Engineer: The target is a bacterial ATPase F1/V1/A1 complex alpha/beta subunit N-terminal domain-containing protein.

Target sequence: MQDLEAVVRELGQTFRLKGTTAVGDVVLIMVDNPLTMLYGLVTGIERDASRLDEWWHLAMQLLSFPPQHAVWTLRTPQFTGREIFTMGGEKRFVKALDFGGQDGVTGNTIPTVVKKPTLRRIK

Starting minibinder: NIIKLETKKYEGKTYLVLDAELTKINEKGEFKTLPVHVRFEQTEKNKKESYEMAFEIIESSLKLVNRL

Analyst: Every structure and binding effect here is computed, not measured.

Engineer: Gain, loss or no change from Leu68→Asn? This last binder residue rests on the target's Ala6 and Val7.

Analyst: A large predicted loss. Asn68 keeps only Val7, and the binder shifts. A polar amide probably suits this nonpolar patch of helix poorly.

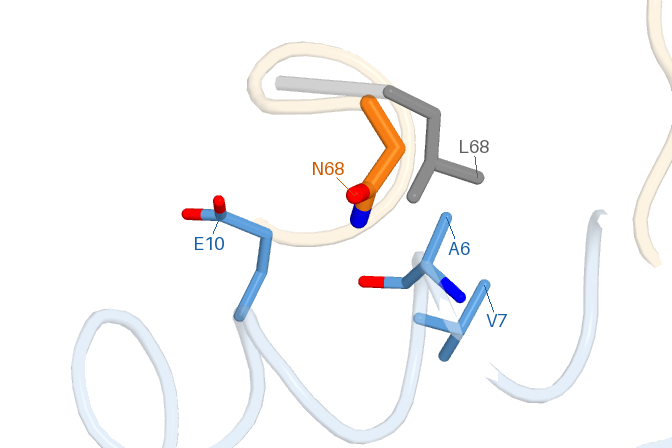
Leu68→Asn near the target's Ala6, Val7 and Glu10, with the old side chain gray, the new one orange and target residues blue. Throughout, dashed lines are the polar contacts of just the one model drawn; the text follows the consensus of the predictions, so the two can differ.

Engineer: What does Phe40→Leu + Ser60→Ala do to affinity? Phe40, in the binder's third strand, has no steady target contact; Ser60, in its helix, touches the target's Phe15.

Analyst: It reduces predicted affinity. Leu40 makes no steady contact either, while Ala60 keeps Phe15 and adds packing and a backbone hydrogen bond with the target's Thr14. Those additions don't explain the decline.

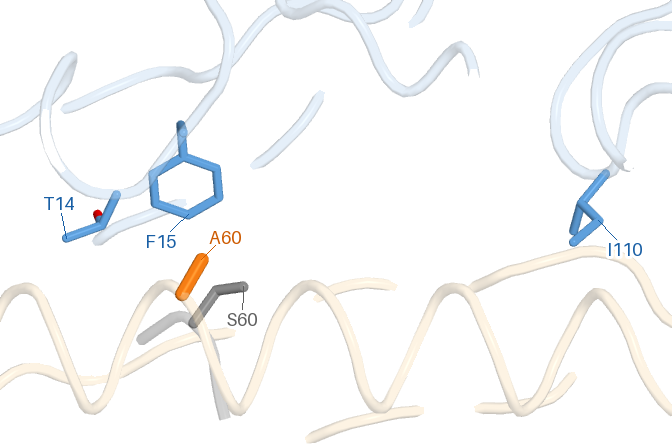
Ser60→Ala with the target's Thr14, Phe15 and Ile110.

Engineer: Would you expect Glu41→Asp + Lys63→Ala to loosen the binder's hold? Glu41 has no regular partner, and Lys63 lies against the target's Thr14.

Analyst: Yes, the modelled hold loosens. Asp41 grazes the target's Thr109, and Ala63 still meets Thr14. Both side chains shorten and a positive charge goes, but their effects can't be separated.

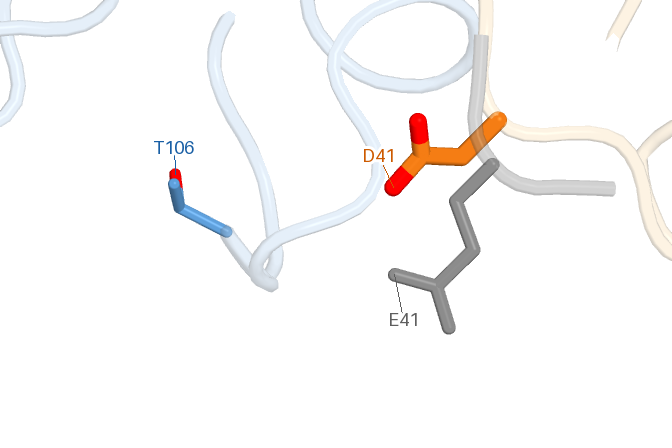
Glu41→Asp near the target's Thr106.

Engineer: How would you characterise the impact of Phe40→Met + Glu49→Ile on the bound state? Neither original residue consistently touches the target.

Analyst: It is predicted to be destabilised. Met40 brushes the target's Leu63 and Ile49 reaches its Val105, but the binder moves, and its His37 loses a backbone hydrogen bond to the target's Met37. That weakened strand pairing may outweigh the new contacts.

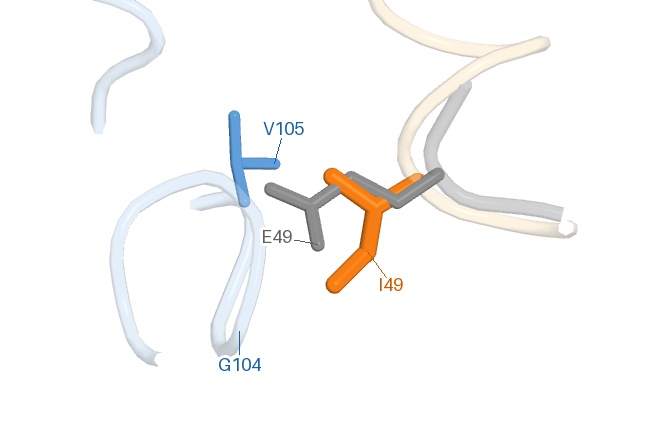
Glu49→Ile by the target's Gly104 and Val105, with the old binder laid onto the new pose.

Engineer: Is Arg39→Tyr a gain-of-affinity mutation? Arg39 hydrogen-bonds to the backbone of the target's Leu62, Leu63 and Ser64, and packs against Leu63 and Pro67.

Analyst: No, predicted affinity falls sharply. Tyr39 lies against Leu63, Ser64 and Phe65 without those bonds, and the binder's Tyr15 and Val17 lose Phe65. The bulky ring may push the sheet away from this target loop.

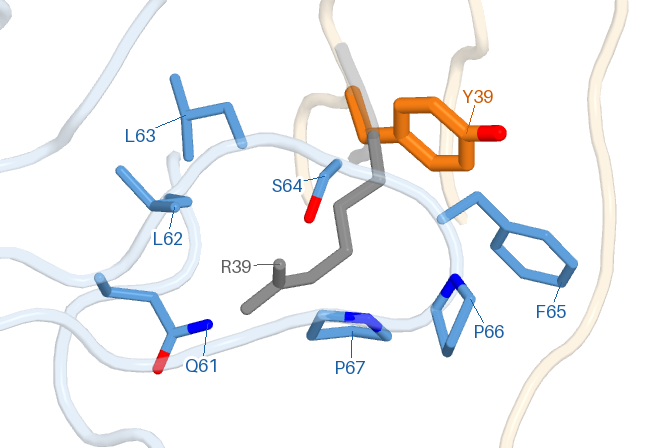
Arg39→Tyr beside the target loop from Gln61 to Pro67.

Engineer: Would Ile57→Met + Leu68→Met make the binder better? Ile57, in the helix, meets the target's Tyr39 and Ile110; Leu68 covers its Ala6 and Val7.

Analyst: Probably not; it looks worse in the prediction. Met57 keeps both partners, while Met68 trades Ala6 for the target's Asp3. Flexible methionines may fit less snugly than branched side chains, though either could be responsible.

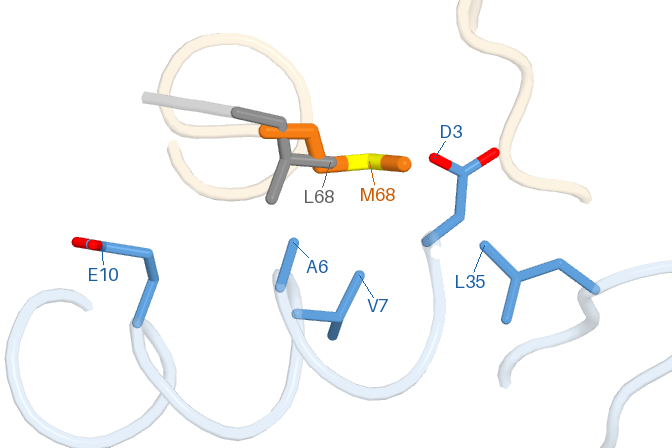
Leu68→Met among the target's Asp3, Ala6, Val7, Glu10 and Leu35.

Engineer: Gain, loss or no change from Phe40→Leu alone, at that position without a steady target contact?

Analyst: A large computed loss. Leu40 only skims the target's Leu63, and the binder repositions. Every variant replacing Phe40 fares worse, so its ring may support the binder's own fold. The starting design remains the current lead.

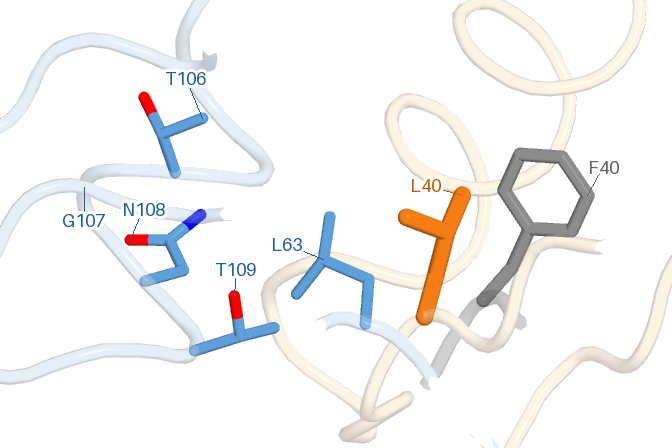
Phe40→Leu with the target's Leu63 and Thr106 to Thr109.

Engineer: What does Pro35→Phe do to affinity? Pro35, in the third strand, touches the target's Thr36 and shares a backbone hydrogen bond with its Met37.

Analyst: It raises predicted affinity greatly, and this becomes the current lead. In a shifted pose, Phe35 keeps both contacts, packs against the target's Pro34 and adds a backbone hydrogen bond with its Leu35. Proline lacks a backbone NH, so replacing it probably extends the strand pairing, while the ring adds nonpolar surface.

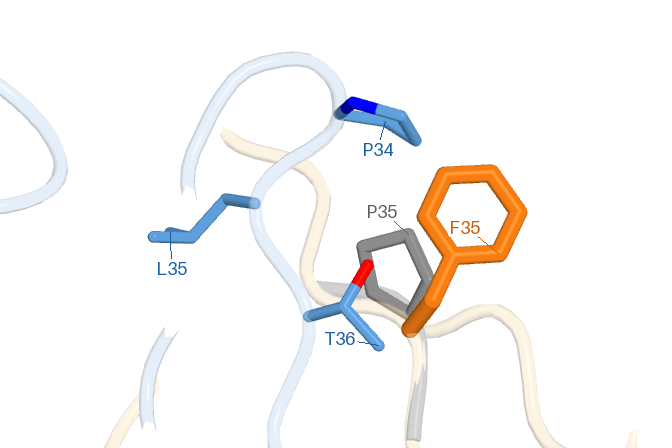
Pro35→Phe alongside the target's Pro34, Leu35 and Thr36.

Engineer: Would you expect Lys63→Arg to loosen the hold? In the current lead, Lys63 only grazes the target's Thr14.

Analyst: No, the predicted hold is about the same, so Lys63 stays. Arginine grazes Thr14 too, and one long, positive side chain seems to serve as well as the other.

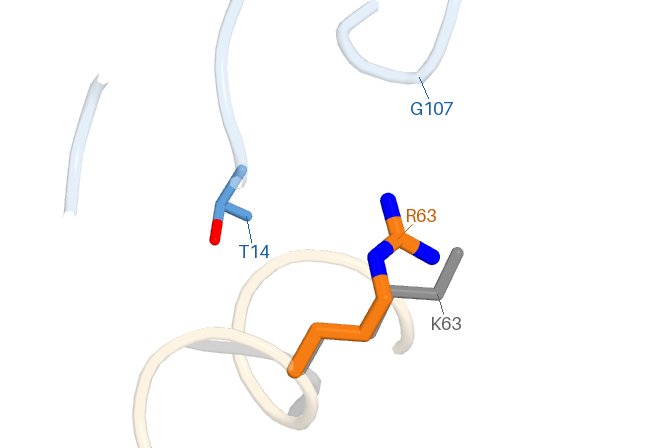
Lys63→Arg near the target's Thr14 and Gly107.

Engineer: How does Met53→Arg affect the bound state? This helix residue sits against the target's Thr109 and Ile110.

Analyst: The modelled bound state is stabilised, and Arg53 joins the current lead. It lightly touches the target's Thr109, Ile110, Thr112 and Val113, while the binder's Phe40 loses a contact it had acquired with Ile110. The contacts don't explain the gain, though a polar tip may suit this threonine-rich loop.

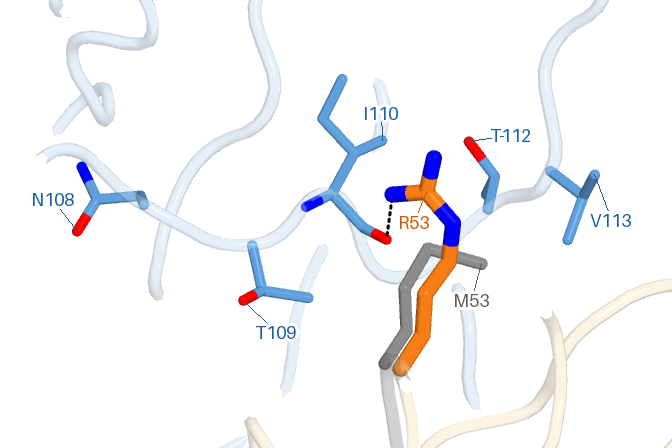
Met53→Arg by the target's Asn108, Thr109, Ile110, Thr112 and Val113.

Engineer: Does Arg39→Leu + Ser60→Ala gain affinity? Arg39 still bonds to the target's backbone from Leu62 to Ser64, and Ser60 touches its Phe15.

Analyst: No, predicted affinity drops steeply. Ala60 keeps Phe15. Leu39 retains only the backbone bond with Leu63 and adds packing on the target's Phe65, which the binder's Tyr15 loses as the pose shifts. That echoes tyrosine and suggests hydrophobic bulk fits badly at 39, although Ala60 may contribute.

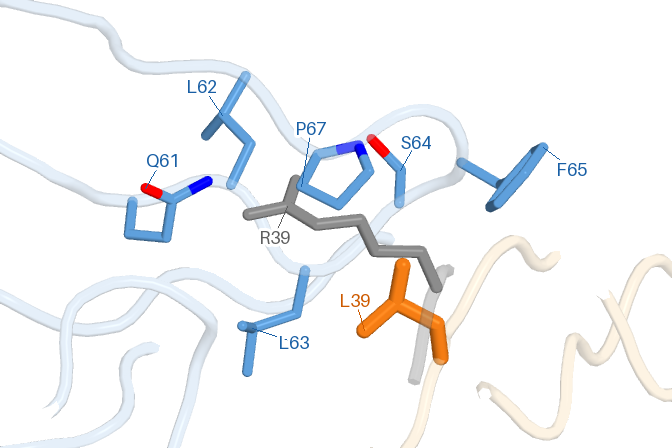
Arg39→Leu against the target's Gln61 to Phe65 and Pro67.

Engineer: Would Val38→Met + Arg53→Tyr improve the binder? Val38 rests on the target's Tyr39, and Arg53 skims its loop from Thr109 to Val113.

Analyst: Probably not; the prediction is worse. Met38 keeps Tyr39 and adds the target's Leu63, while Tyr53 touches only Thr109. Giving up arginine's charge or valine's preference for strands could each be costly.

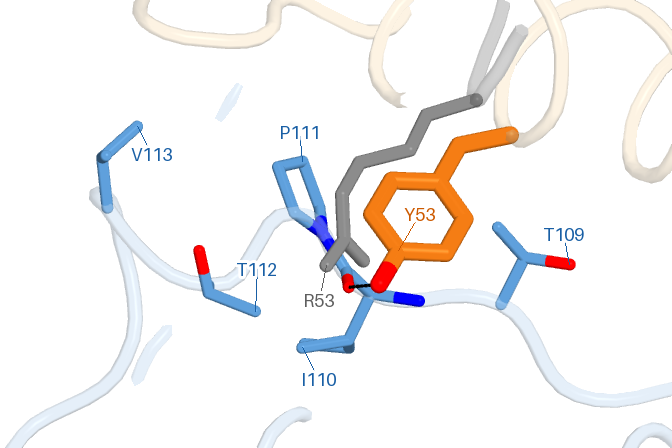
Arg53→Tyr beside the target's Thr109 to Val113.

Engineer: Gain, loss or no change from Arg53→Phe + Leu68→Phe? Arg53 has those light loop contacts, and Leu68 still covers the target's Ala6 and Val7.

Analyst: A predicted loss. Phe53 packs against the target's Ile110, Pro111 and Thr112. Phe68 trades Ala6 for the target's Leu35, and the binder's Leu34 loses the target's Met37. The ring at 68 may crowd that corner, but the change at 53 could also be responsible.

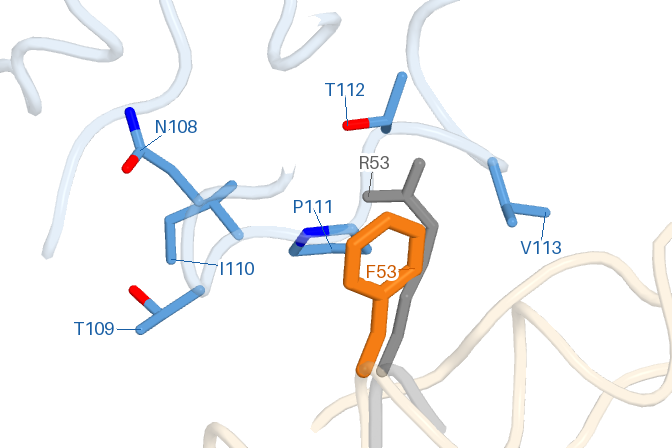
Arg53→Phe along the target's Asn108 to Val113.

Engineer: What does Leu34→Phe do to affinity? Leu34, in the third strand, lies against the target's Leu35, Thr36 and Met37.

Analyst: It reduces computed affinity. Phe34 reaches the target's Val7 and Met30 but gives up Thr36. Leucine's shape probably fits better beside the paired strands, even with fewer partners.

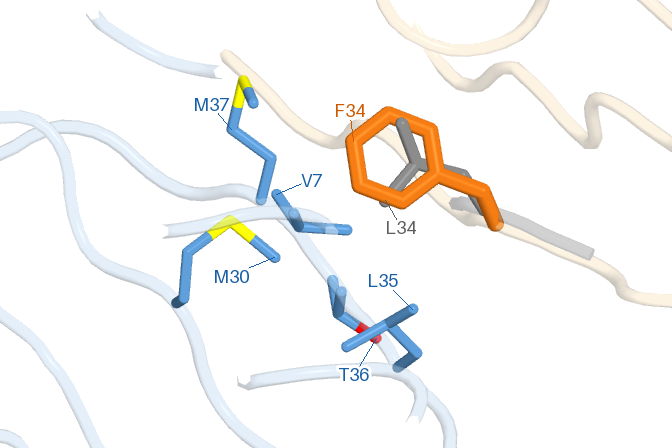
Leu34→Phe among the target's Val7, Met30, Leu35, Thr36 and Met37.

Engineer: Would you expect Lys8→Met to loosen the hold? Lys8, in the first strand, leans on the target's Phe65.

Analyst: Yes, it loosens in the model. Met8 still meets Phe65, but the binder shifts and its Val36 loses the target's Met37. Lysine already offers a nonpolar stem, and its charge may interact favorably with the ring.

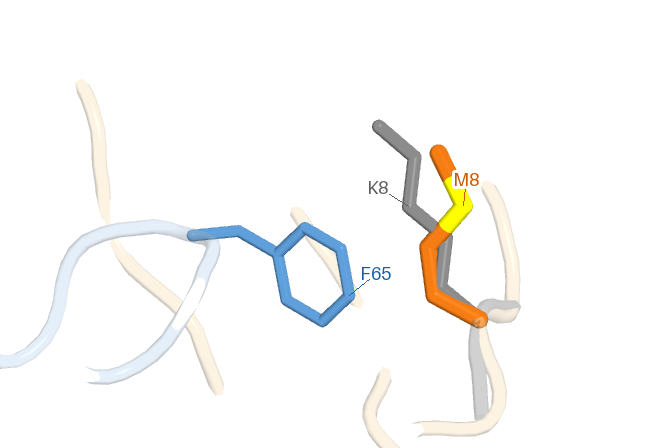
Lys8→Met at the target's Phe65, with the old binder laid onto the new pose.

Engineer: How would you characterise the impact of Lys24→Phe + Arg39→Ala? Lys24, in the second strand, has no steady partner; Arg39 bonds to the target's Leu62 to Ser64 and touches its Pro67.

Analyst: The bound state is predicted to be stabilised, making this the current lead. Phe24 packs against the target's Asp3 and Leu35. Ala39 keeps the backbone bond with Leu63 and touches Ser64 and Phe65. As the pose shifts, the binder's Asn26 hydrogen-bonds to Asp3 and its Glu27 forms a salt bridge with the target's Arg9, though a few contacts go, including Val36 with the target's Met37. Alanine may fit where bulkier hydrophobic residues don't, but neither mutation can be credited alone.

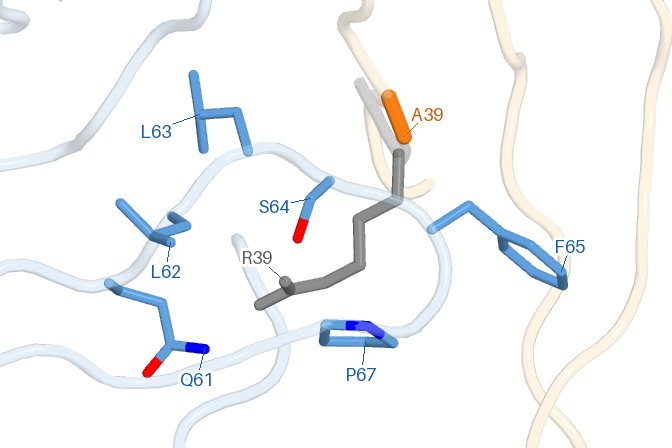
Arg39→Ala next to the target's Gln61 to Phe65 and Pro67.

Engineer: Which design is best overall?

Analyst: That one, carrying Lys24→Phe + Pro35→Phe + Arg39→Ala + Met53→Arg. It is predicted to bind far better than the start, with a confidently modelled interface.

Final sequence: NIIKLETKKYEGKTYLVLDAELTFINEKGEFKTLFVHVAFEQTEKNKKESYERAFEIIESSLKLVNRL

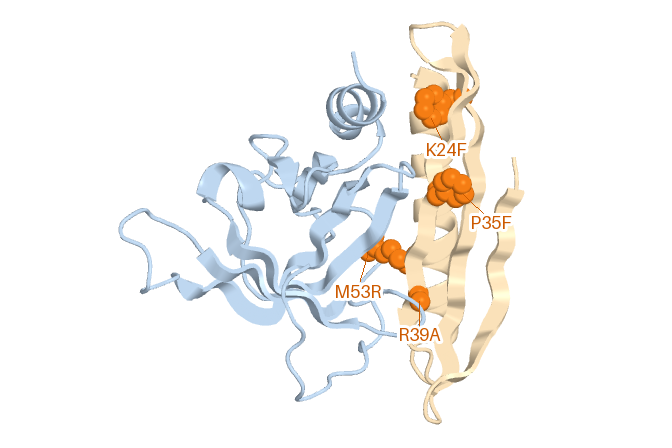
The final complex, with the target pale blue, the binder pale orange and side chains that differ from the start as orange spheres.

Engineer: What does this target want from a binder?

Analyst: The predictions favor a strand that pairs with the target's backbone at Leu35, Met37 and Leu63, with leucine at binder position 34 and phenylalanine rather than proline at 35. Position 39 can be arginine, or alanine alongside Phe24. The binder's Lys8, Tyr10, Tyr15 and Val17 gather around the target's Phe65.

On the binder's helix, they favor Arg53 by the target's Thr109, nonpolar Ile57 on its Tyr39, and lysine or arginine at 63. Leu64 and Leu68 cover the target's first helix, and salt bridges join the binder's Glu27, Lys32 and Arg67 to the target's Arg9, Asp3 and Glu10, respectively.

They argue against hydrophobic bulk at 39, a ring at 34, methionine at 8, a small polar residue at 68 and replacing Phe40. Extra contacts alone often bring no predicted gain.